The target was a ParB/Sulfiredoxin domain-containing protein.

Target sequence: MQTLKIKRYRVPVIGLQKHVDPLKGRLWGCDAITEAEIRTAVAARQFETEAWDSASANLQGPSGRDFHIRRVAHFVESGLPNDKHSIQLDLQRQPDGSEIGVMNGNHRIAAAIVRGDAHVEALLYVWDRVDISRLLPGAVET

Starting antibody Fv, with heavy (H:) and light (L:) chains each numbered sequentially: VH: EVQLQQSGAELVKPGASVKLSCTASGFTLTDEYIHWVKQRPEQGLEWIGRIDPSYGSTKYDPKFQGKATITADTSSNSAYLQLSSLTSEDTAVYYCSREDTPPGLAYWGQGTLVTVSA VL: DIQMTQSPSSLSASLGGKVTITCKASQDIKHFVAWYQHKPGKGPRLLIHYVLLLAPGIPSRFSGSGSGRDYSFSISNLEPEDIATYYCLQYYSGTTFGGGTKLEIK

Structure prediction before any mutation:
Amino acid sequence: MQTLKIKRYRVPVIGLQKHVDPLKGRLWGCDAITEAEIRTAVAARQFETEAWDSASANLQGPSGRDFHIRRVAHFVESGLPNDKHSIQLDLQRQPDGSEIGVMNGNHRIAAAIVRGDAHVEALLYVWDRVDISRLLPGAVET
Amino acid sequence: EVQLQQSGAELVKPGASVKLSCTASGFTLTDEYIHWVKQRPEQGLEWIGRIDPSYGSTKYDPKFQGKATITADTSSNSAYLQLSSLTSEDTAVYYCSREDTPPGLAYWGQGTLVTVSA
Amino acid sequence: DIQMTQSPSSLSASLGGKVTITCKASQDIKHFVAWYQHKPGKGPRLLIHYVLLLAPGIPSRFSGSGSGRDYSFSISNLEPEDIATYYCLQYYSGTTFGGGTKLEIK
């Protein structure tokens, strides 16, 4: 019988980035997004406050790239919410071979990378036999 | 204790508009998304839309675009659903719900019956 | 937009028995499925989210499984309180309920 538990952790961004880097664009089907592009959007106040909605065909692939820039810029400017819209990580092997899936929070993870944050708060979906300290060294249960 | 208290039943005429309220207690409205759901006896549950009260941003199911308007008033800790150009198809119970993290509509109001009758 | 096709629309079962309800999504929804119980005069009750995670206070006789487009929900050891309508919900892109399944216990 497979079991799953949800645990709240403070996760080092450097360690998380080894598994997940949304700025590379592959997840969104677009060219890599640079820190400079995000900072330019922040300076121009080009923010997207609406959550990602994959129902719009223009939000996946090259045509969605500008939306992702504005969405990341929003979180860079406003900060990452701690009690609302939690980052959620699925600690199991993904089809592409990565060991962590992002259930929610790709734009916030990207924003944390751009901001240079040391940690993010996340809910970890922890399956049987998962060794958290191996996958995410320095992560601390909170 | 987390509660969502909805306004009372409405009896309205076709063509009119109605505004339903959903008042939060035990939490601050801006903490979470607020969703609205329609329930007709023969049609089941239908998601109408949601609001992020922090920013006032909304999303709607396409079939409710132009029919429904969701708003929030942080000073009264309340969310609202306005339904316009009422027809008999709008006769239903309307629920508000708080989206919890992890994701899920875990807290629900008691529902508001809207009856559209000539 | 994502469609959720729930079946059956109604079913009848004996106390202590087991029932299974299915939902098929129009596209891969990546485990973003929840199951709700709805009784007249009350708001819906969250039973299961993320395919298999029980909501707080929900007994383990409720279970879920599935992947891709195909998801299942089961109730074992049926009790009289389980008389209700059950809904799947996808939350991968937008939010869509299935058509519902009315459960009767004979």

All structures and binding effects described here were predicted by computation, and none was measured at the bench.

## Round 1

With H:p.Glu32Tyr + H:p.Tyr33Ala + L:p.Phe32Lys + L:p.Gly94Phe, computed binding went down sharply from the starting design, which remained the parent. The changes removed two aromatic contacts, H:Tyr33 with target His85 and L:Phe32 with target Met103, and added rings near target Lys84 and Asp53. The variant could not be placed reliably, so no single cause emerged.

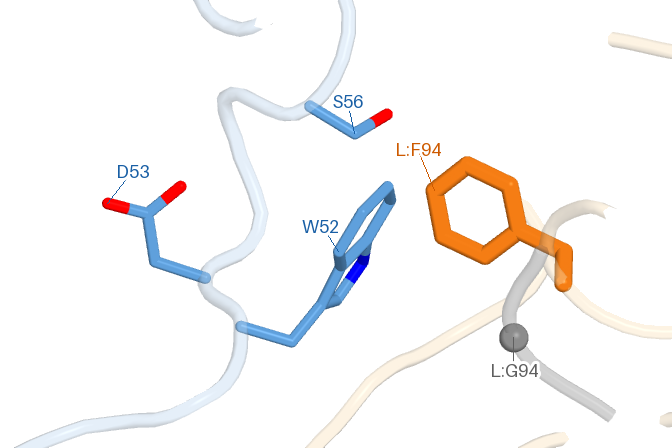
L:p.Gly94Phe near target Trp52, Asp53 and Ser56, with the old side chain gray, the new one orange and target residues blue. These views use one predicted model apiece and draw its polar contacts as dashes; some don't hold up in repeat predictions, and the text doesn't count them.

## Round 2

H:p.Thr30Ile + H:p.Asp52Thr + H:p.Pro103Ala + L:p.Tyr50Phe sent computed binding far down. Gone were the H:Asp52 charge that paired with target Lys84, the L:Tyr50 hydroxyl that hydrogen-bonded to target Asp90, and the H:Pro103 ring against target Gln88. Either polar loss could have been costly, but no dependable structure showed it.

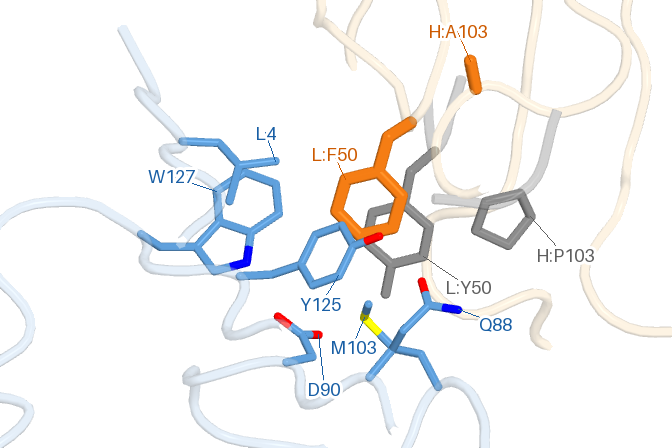
L:p.Tyr50Phe + H:p.Pro103Ala among target Leu4, Gln88, Asp90, Met103 and Tyr125.

## Round 3

After H:p.Tyr55Leu + H:p.Thr101Ser + L:p.Tyr92Phe + L:p.Gly94Pro, computed binding dropped steeply, and the complex was too uncertain to read. H:Tyr55 had rested against target Thr49 and His74, whereas the other three only grazed the target. Its lost ring was a plausible but unproven cause.

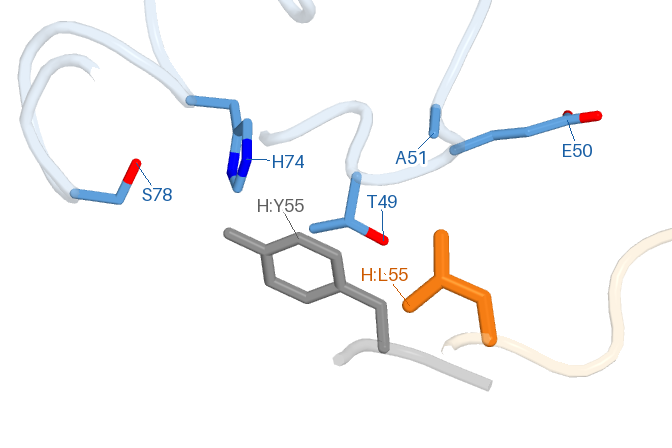
H:p.Tyr55Leu beside target Thr49, His74 and Ser78.

## Round 4

H:p.Asp52Pro + H:p.Tyr55Met + L:p.Leu52Ile + L:p.Tyr92Ile brought computed binding down heavily, with no trustworthy placement. The light-chain positions had made only marginal contact. CDR-H2, however, lost both the acid facing target Lys84 and the ring against target His74, and proline may also have distorted the loop.

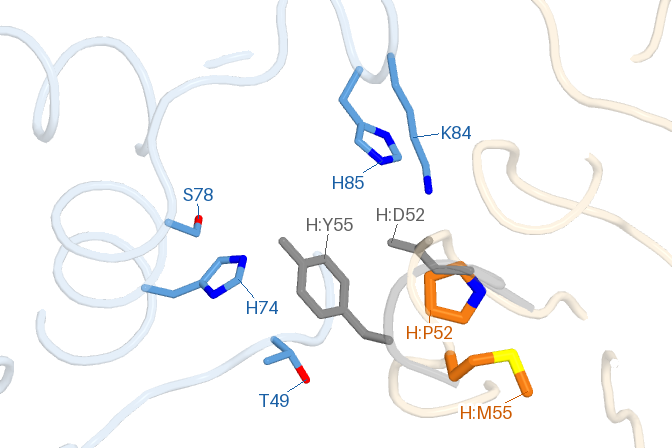
H:p.Tyr55Met + H:p.Asp52Pro laid onto the parent's pose, near target Thr49, His74, Lys84 and His85.

## Round 5

H:p.Thr101Val lowered computed binding. This CDR-H3 threonine had brushed target His85, Ser86 and Leu123. Valine has a similar shape with a methyl in place of the hydroxyl, but the variant's position was uncertain, and those faint contacts did not explain the drop.

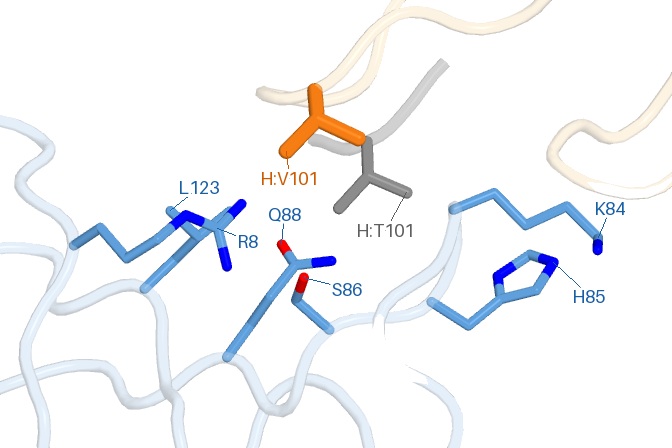
H:p.Thr101Val near target His85, Ser86 and Leu123.

## Round 6

With H:p.Ser54Glu, computed binding went up, and the variant became the parent. In CDR-H2, the serine's hydrogen bond to target Lys84 gave way to a salt bridge. A second acid at that lysine, alongside H:Asp52, probably outweighed a new close approach of like charges, H:Asp31 and target Asp83.

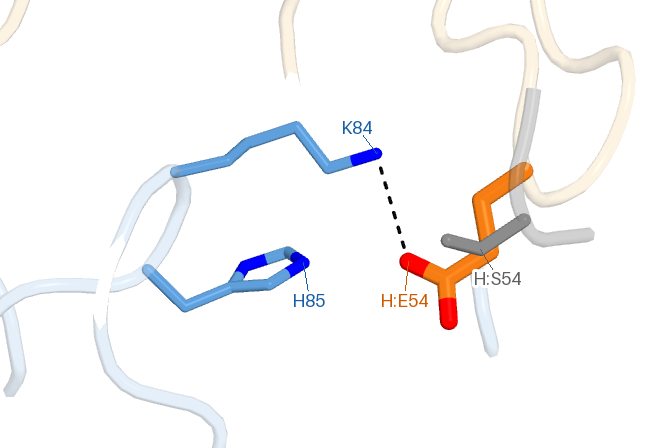
H:p.Ser54Glu beside target Lys84 and His85.

## Round 7

Repeated on the new parent, H:p.Thr101Val took computed binding down. Both side chains only skimmed the target. Elsewhere, L:His31 gained contact with target Trp127, but L:Tyr50 lost its hydrogen bond to target Asp90, and L:Leu52 and L:Leu53 loosened from target Leu4 and Tyr125, respectively. The cost may therefore have arisen in CDR-L2.

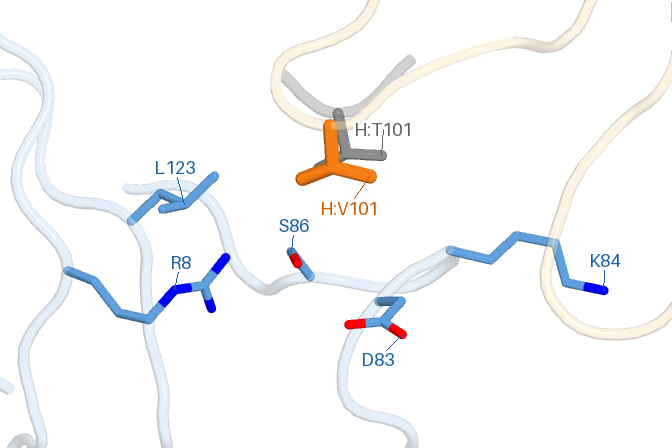
H:p.Thr101Val near target Arg8, Lys84, Ser86 and Leu123.

## Round 8

H:p.Pro102Tyr drove computed binding far down and left no credible complex. The CDR-H3 proline had sat against Ile6 on a target strand. Tyrosine may have been too large there, or the loop may have depended on proline's rigidity.

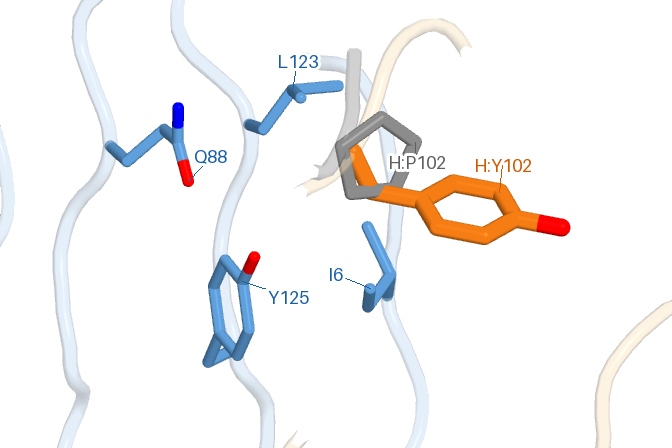
H:p.Pro102Tyr facing target Ile6, Gln88, Leu123 and Tyr125.

## Round 9

L:p.Phe32Ser left computed binding about level and was not kept. The small serine gave up the CDR-L1 ring's contact with target Met103. New heavy-chain contacts, including H:Ser57 with target Glu50 and H:Glu99 with target His85, may have compensated.

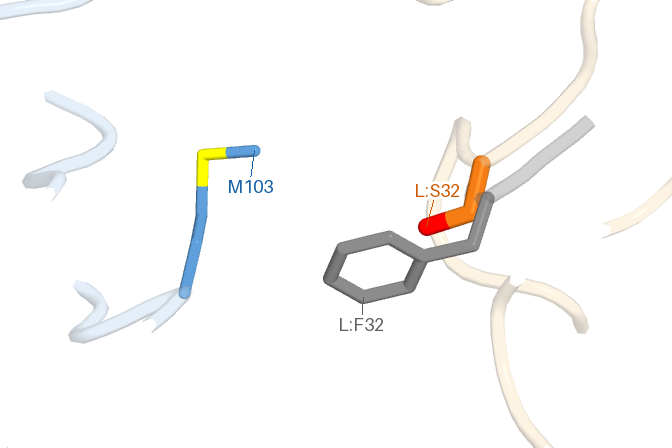
L:p.Phe32Ser beside target Met103.

## Round 10

Following L:p.Ser93Phe, computed binding fell a long way. The CDR-L3 serine had nestled against Ala55 in a target loop. A bulky, nonpolar ring probably fitted poorly in this largely polar stretch, although its contacts could not be determined.

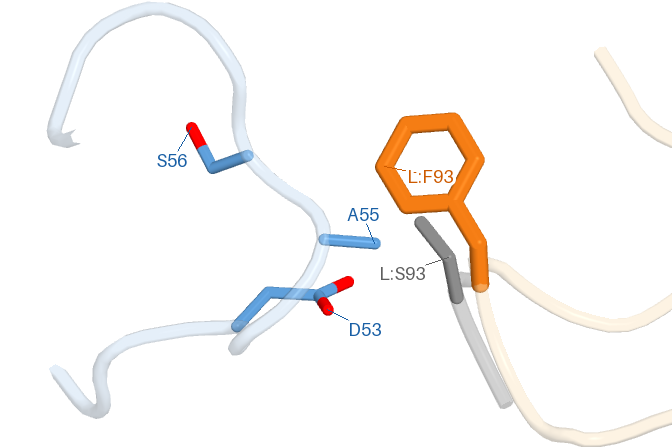
L:p.Ser93Phe near target Asp53, Ala55 and Ser56.

## Round 11

With L:p.Tyr92Ile, computed binding held roughly steady, and the parent stayed. Tyrosine had leaned on target Ala55, while isoleucine only grazed target Ser54. Possibly offsetting this, H:Lys59 gained a salt bridge to target Asp53, and H:Asp31 no longer sat close to target Asp83.

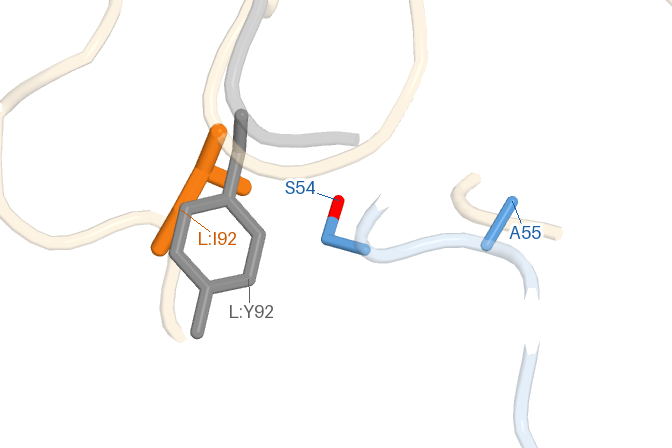
L:p.Tyr92Ile beside target Ser54 and Ala55.

## Round 12

H:p.Glu32Tyr raised computed binding and was carried forward. Old and new side chains alike scarcely reached target Lys84, so the contacts did not explain the gain. Removing a negative charge from CDR-H1 near target Asp83 may have eased repulsion.

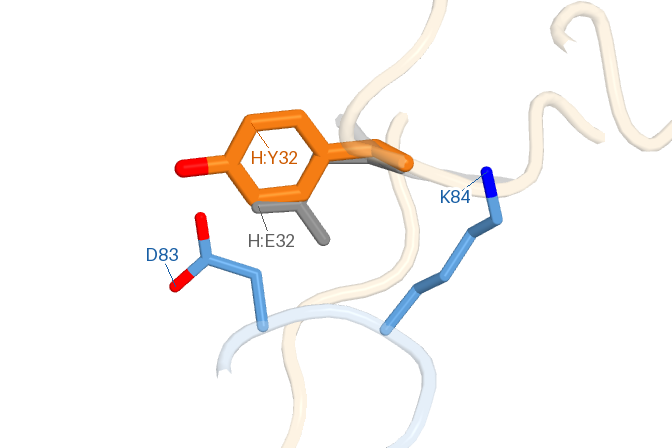
H:p.Glu32Tyr near target Asp83 and Lys84.

## Round 13

Under H:p.Tyr33Met + H:p.Lys59His + H:p.Thr101Met + L:p.Tyr50Val, computed binding went down sharply. L:Tyr50 had lain against target Leu4, Met103 and Tyr125 and hydrogen-bonded to target Asp90; the shorter valine kept only the Tyr125 contact. H:Met33 made weaker contact with target Lys84, and H:His59 lacked the lysine's hydrogen bond to the target Ala51 backbone, while H:Met101 still met target Gln88. Several losses probably added up.

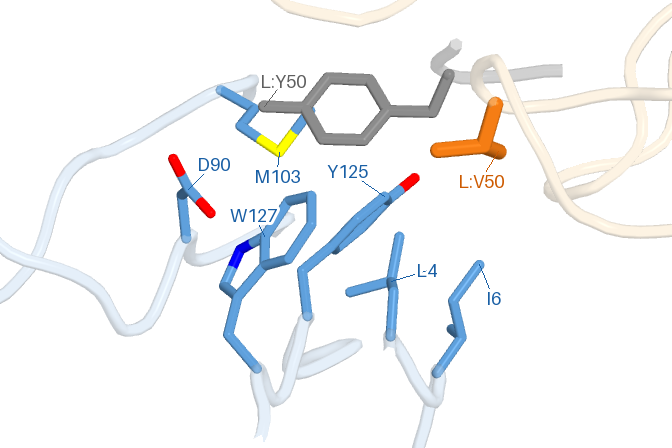
L:p.Tyr50Val among target Leu4, Asp90, Met103 and Tyr125.

## Round 14

H:p.Thr30Lys + H:p.Thr101Val + H:p.Pro103Leu + L:p.Tyr92Leu moved computed binding up, and all four entered the parent. H:Lys30 preserved the backbone hydrogen bond to target Lys84. H:Val101 kept contact with target Gln88 and added Lys84, and H:Lys59 formed a salt bridge with target Asp53. Like their predecessors, H:Leu103 and L:Leu92 made little or no contact. Valine alone had twice been unfavorable, so its effect may have depended on its neighbors, or the other changes outweighed it.

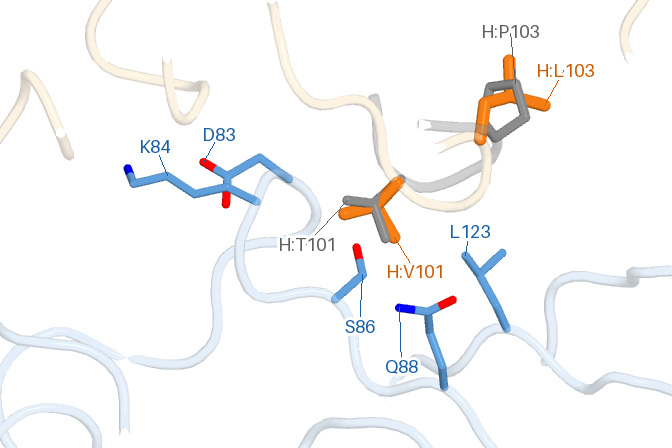
H:p.Thr101Val + H:p.Pro103Leu near target Lys84, Ser86, Gln88 and Leu123.

## Round 15

H:p.Ser57Lys + H:p.Pro102Leu + L:p.Leu92Glu + L:p.Ser93Ala pulled computed binding far down. Lacking a hydroxyl, L:Ala93 lost the serine's hydrogen bonds to target Asp53 and the Ala55 backbone. H:Leu102 retained target Ile6 but not Leu123, and H:Lys57 met target Thr49 instead of Glu50, while L:Glu92 stayed peripheral. H:Val101 also shifted, and L:Tyr50 lost its bond to target Asp90, suggesting a widespread disturbance.

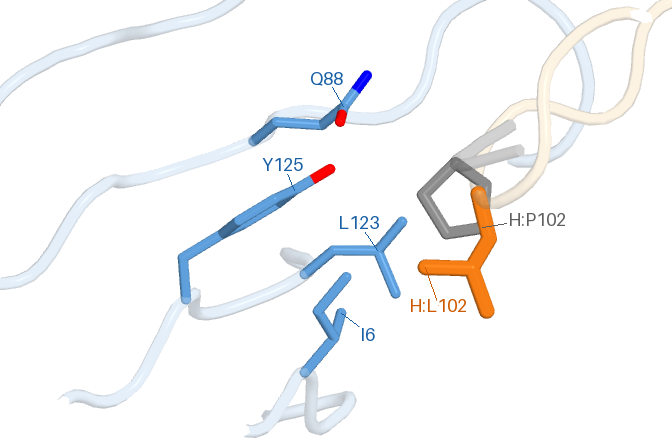
H:p.Pro102Leu facing target Ile6, Gln88, Leu123 and Tyr125.

## Round 16

With H:p.Lys30Thr + H:p.Tyr32Glu + H:p.Val101Phe + L:p.Thr95His, computed binding went down steeply, and no reliable arrangement emerged. The set undid the favorable change of round 12 and put a large ring where H:Val101 had fitted against target Lys84 and Gln88. Either could have contributed; L:Thr95 had made no consistent contact.

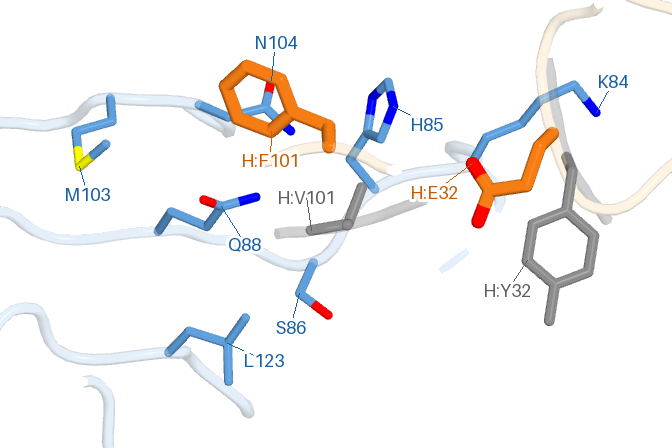
H:p.Val101Phe + H:p.Tyr32Glu near target Lys84, His85, Ser86 and Gln88.

## Final design

The round 14 design was the best overall, with computed binding far above the start and a moderately confident predicted interface. It carried H:p.Thr30Lys + H:p.Glu32Tyr + H:p.Ser54Glu + H:p.Thr101Val + H:p.Pro103Leu + L:p.Tyr92Leu.

Final sequence: VH: EVQLQQSGAELVKPGASVKLSCTASGFTLKDYYIHWVKQRPEQGLEWIGRIDPEYGSTKYDPKFQGKATITADTSSNSAYLQLSSLTSEDTAVYYCSREDVPLGLAYWGQGTLVTVSA VL: DIQMTQSPSSLSASLGGKVTITCKASQDIKHFVAWYQHKPGKGPRLLIHYVLLLAPGIPSRFSGSGSGRDYSFSISNLEPEDIATYYCLQYLSGTTFGGGTKLEIK

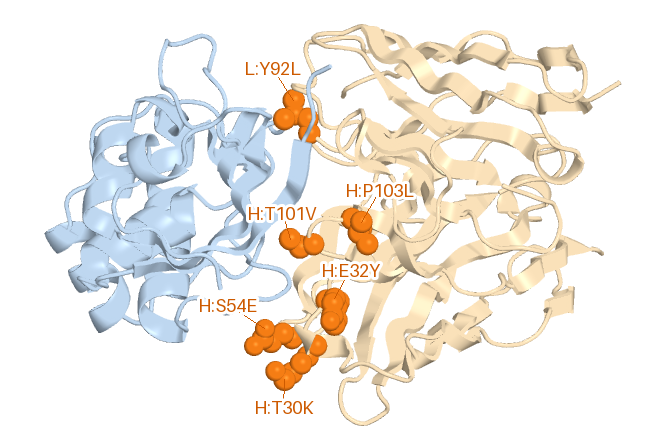
The whole final complex, with the target pale blue, the binder pale orange and side chains that differ from the start as orange spheres.

## What the predictions favored

The predictions favored surrounding target Lys84 with two acids, H:Asp52 and H:Glu54, the H:Tyr33 ring and a backbone hydrogen bond from H:Lys30. Nearby, neutral H:Tyr32 was preferred to glutamate.

On the target's strands, the favored design placed L:Tyr50 against Leu4, Met103 and Tyr125, with its hydroxyl reaching Asp90. Nonpolar L:Leu52, L:Leu53 and H:Pro102 extended that cover. Elsewhere, aromatic H:Tyr55 met target Thr49 and His74, while positive H:Lys59 and small, polar L:Ser93 engaged target Asp53.

The clearest things to avoid were bulky aromatics in place of H:Pro102 or L:Ser93. Replacing H:Tyr33, H:Asp52, H:Tyr55 or L:Tyr50 also accompanied large predicted losses, though only in combined changes. L:Phe32 and L:Tyr92 tolerated smaller side chains, and H:Val101 was favored only as part of a set.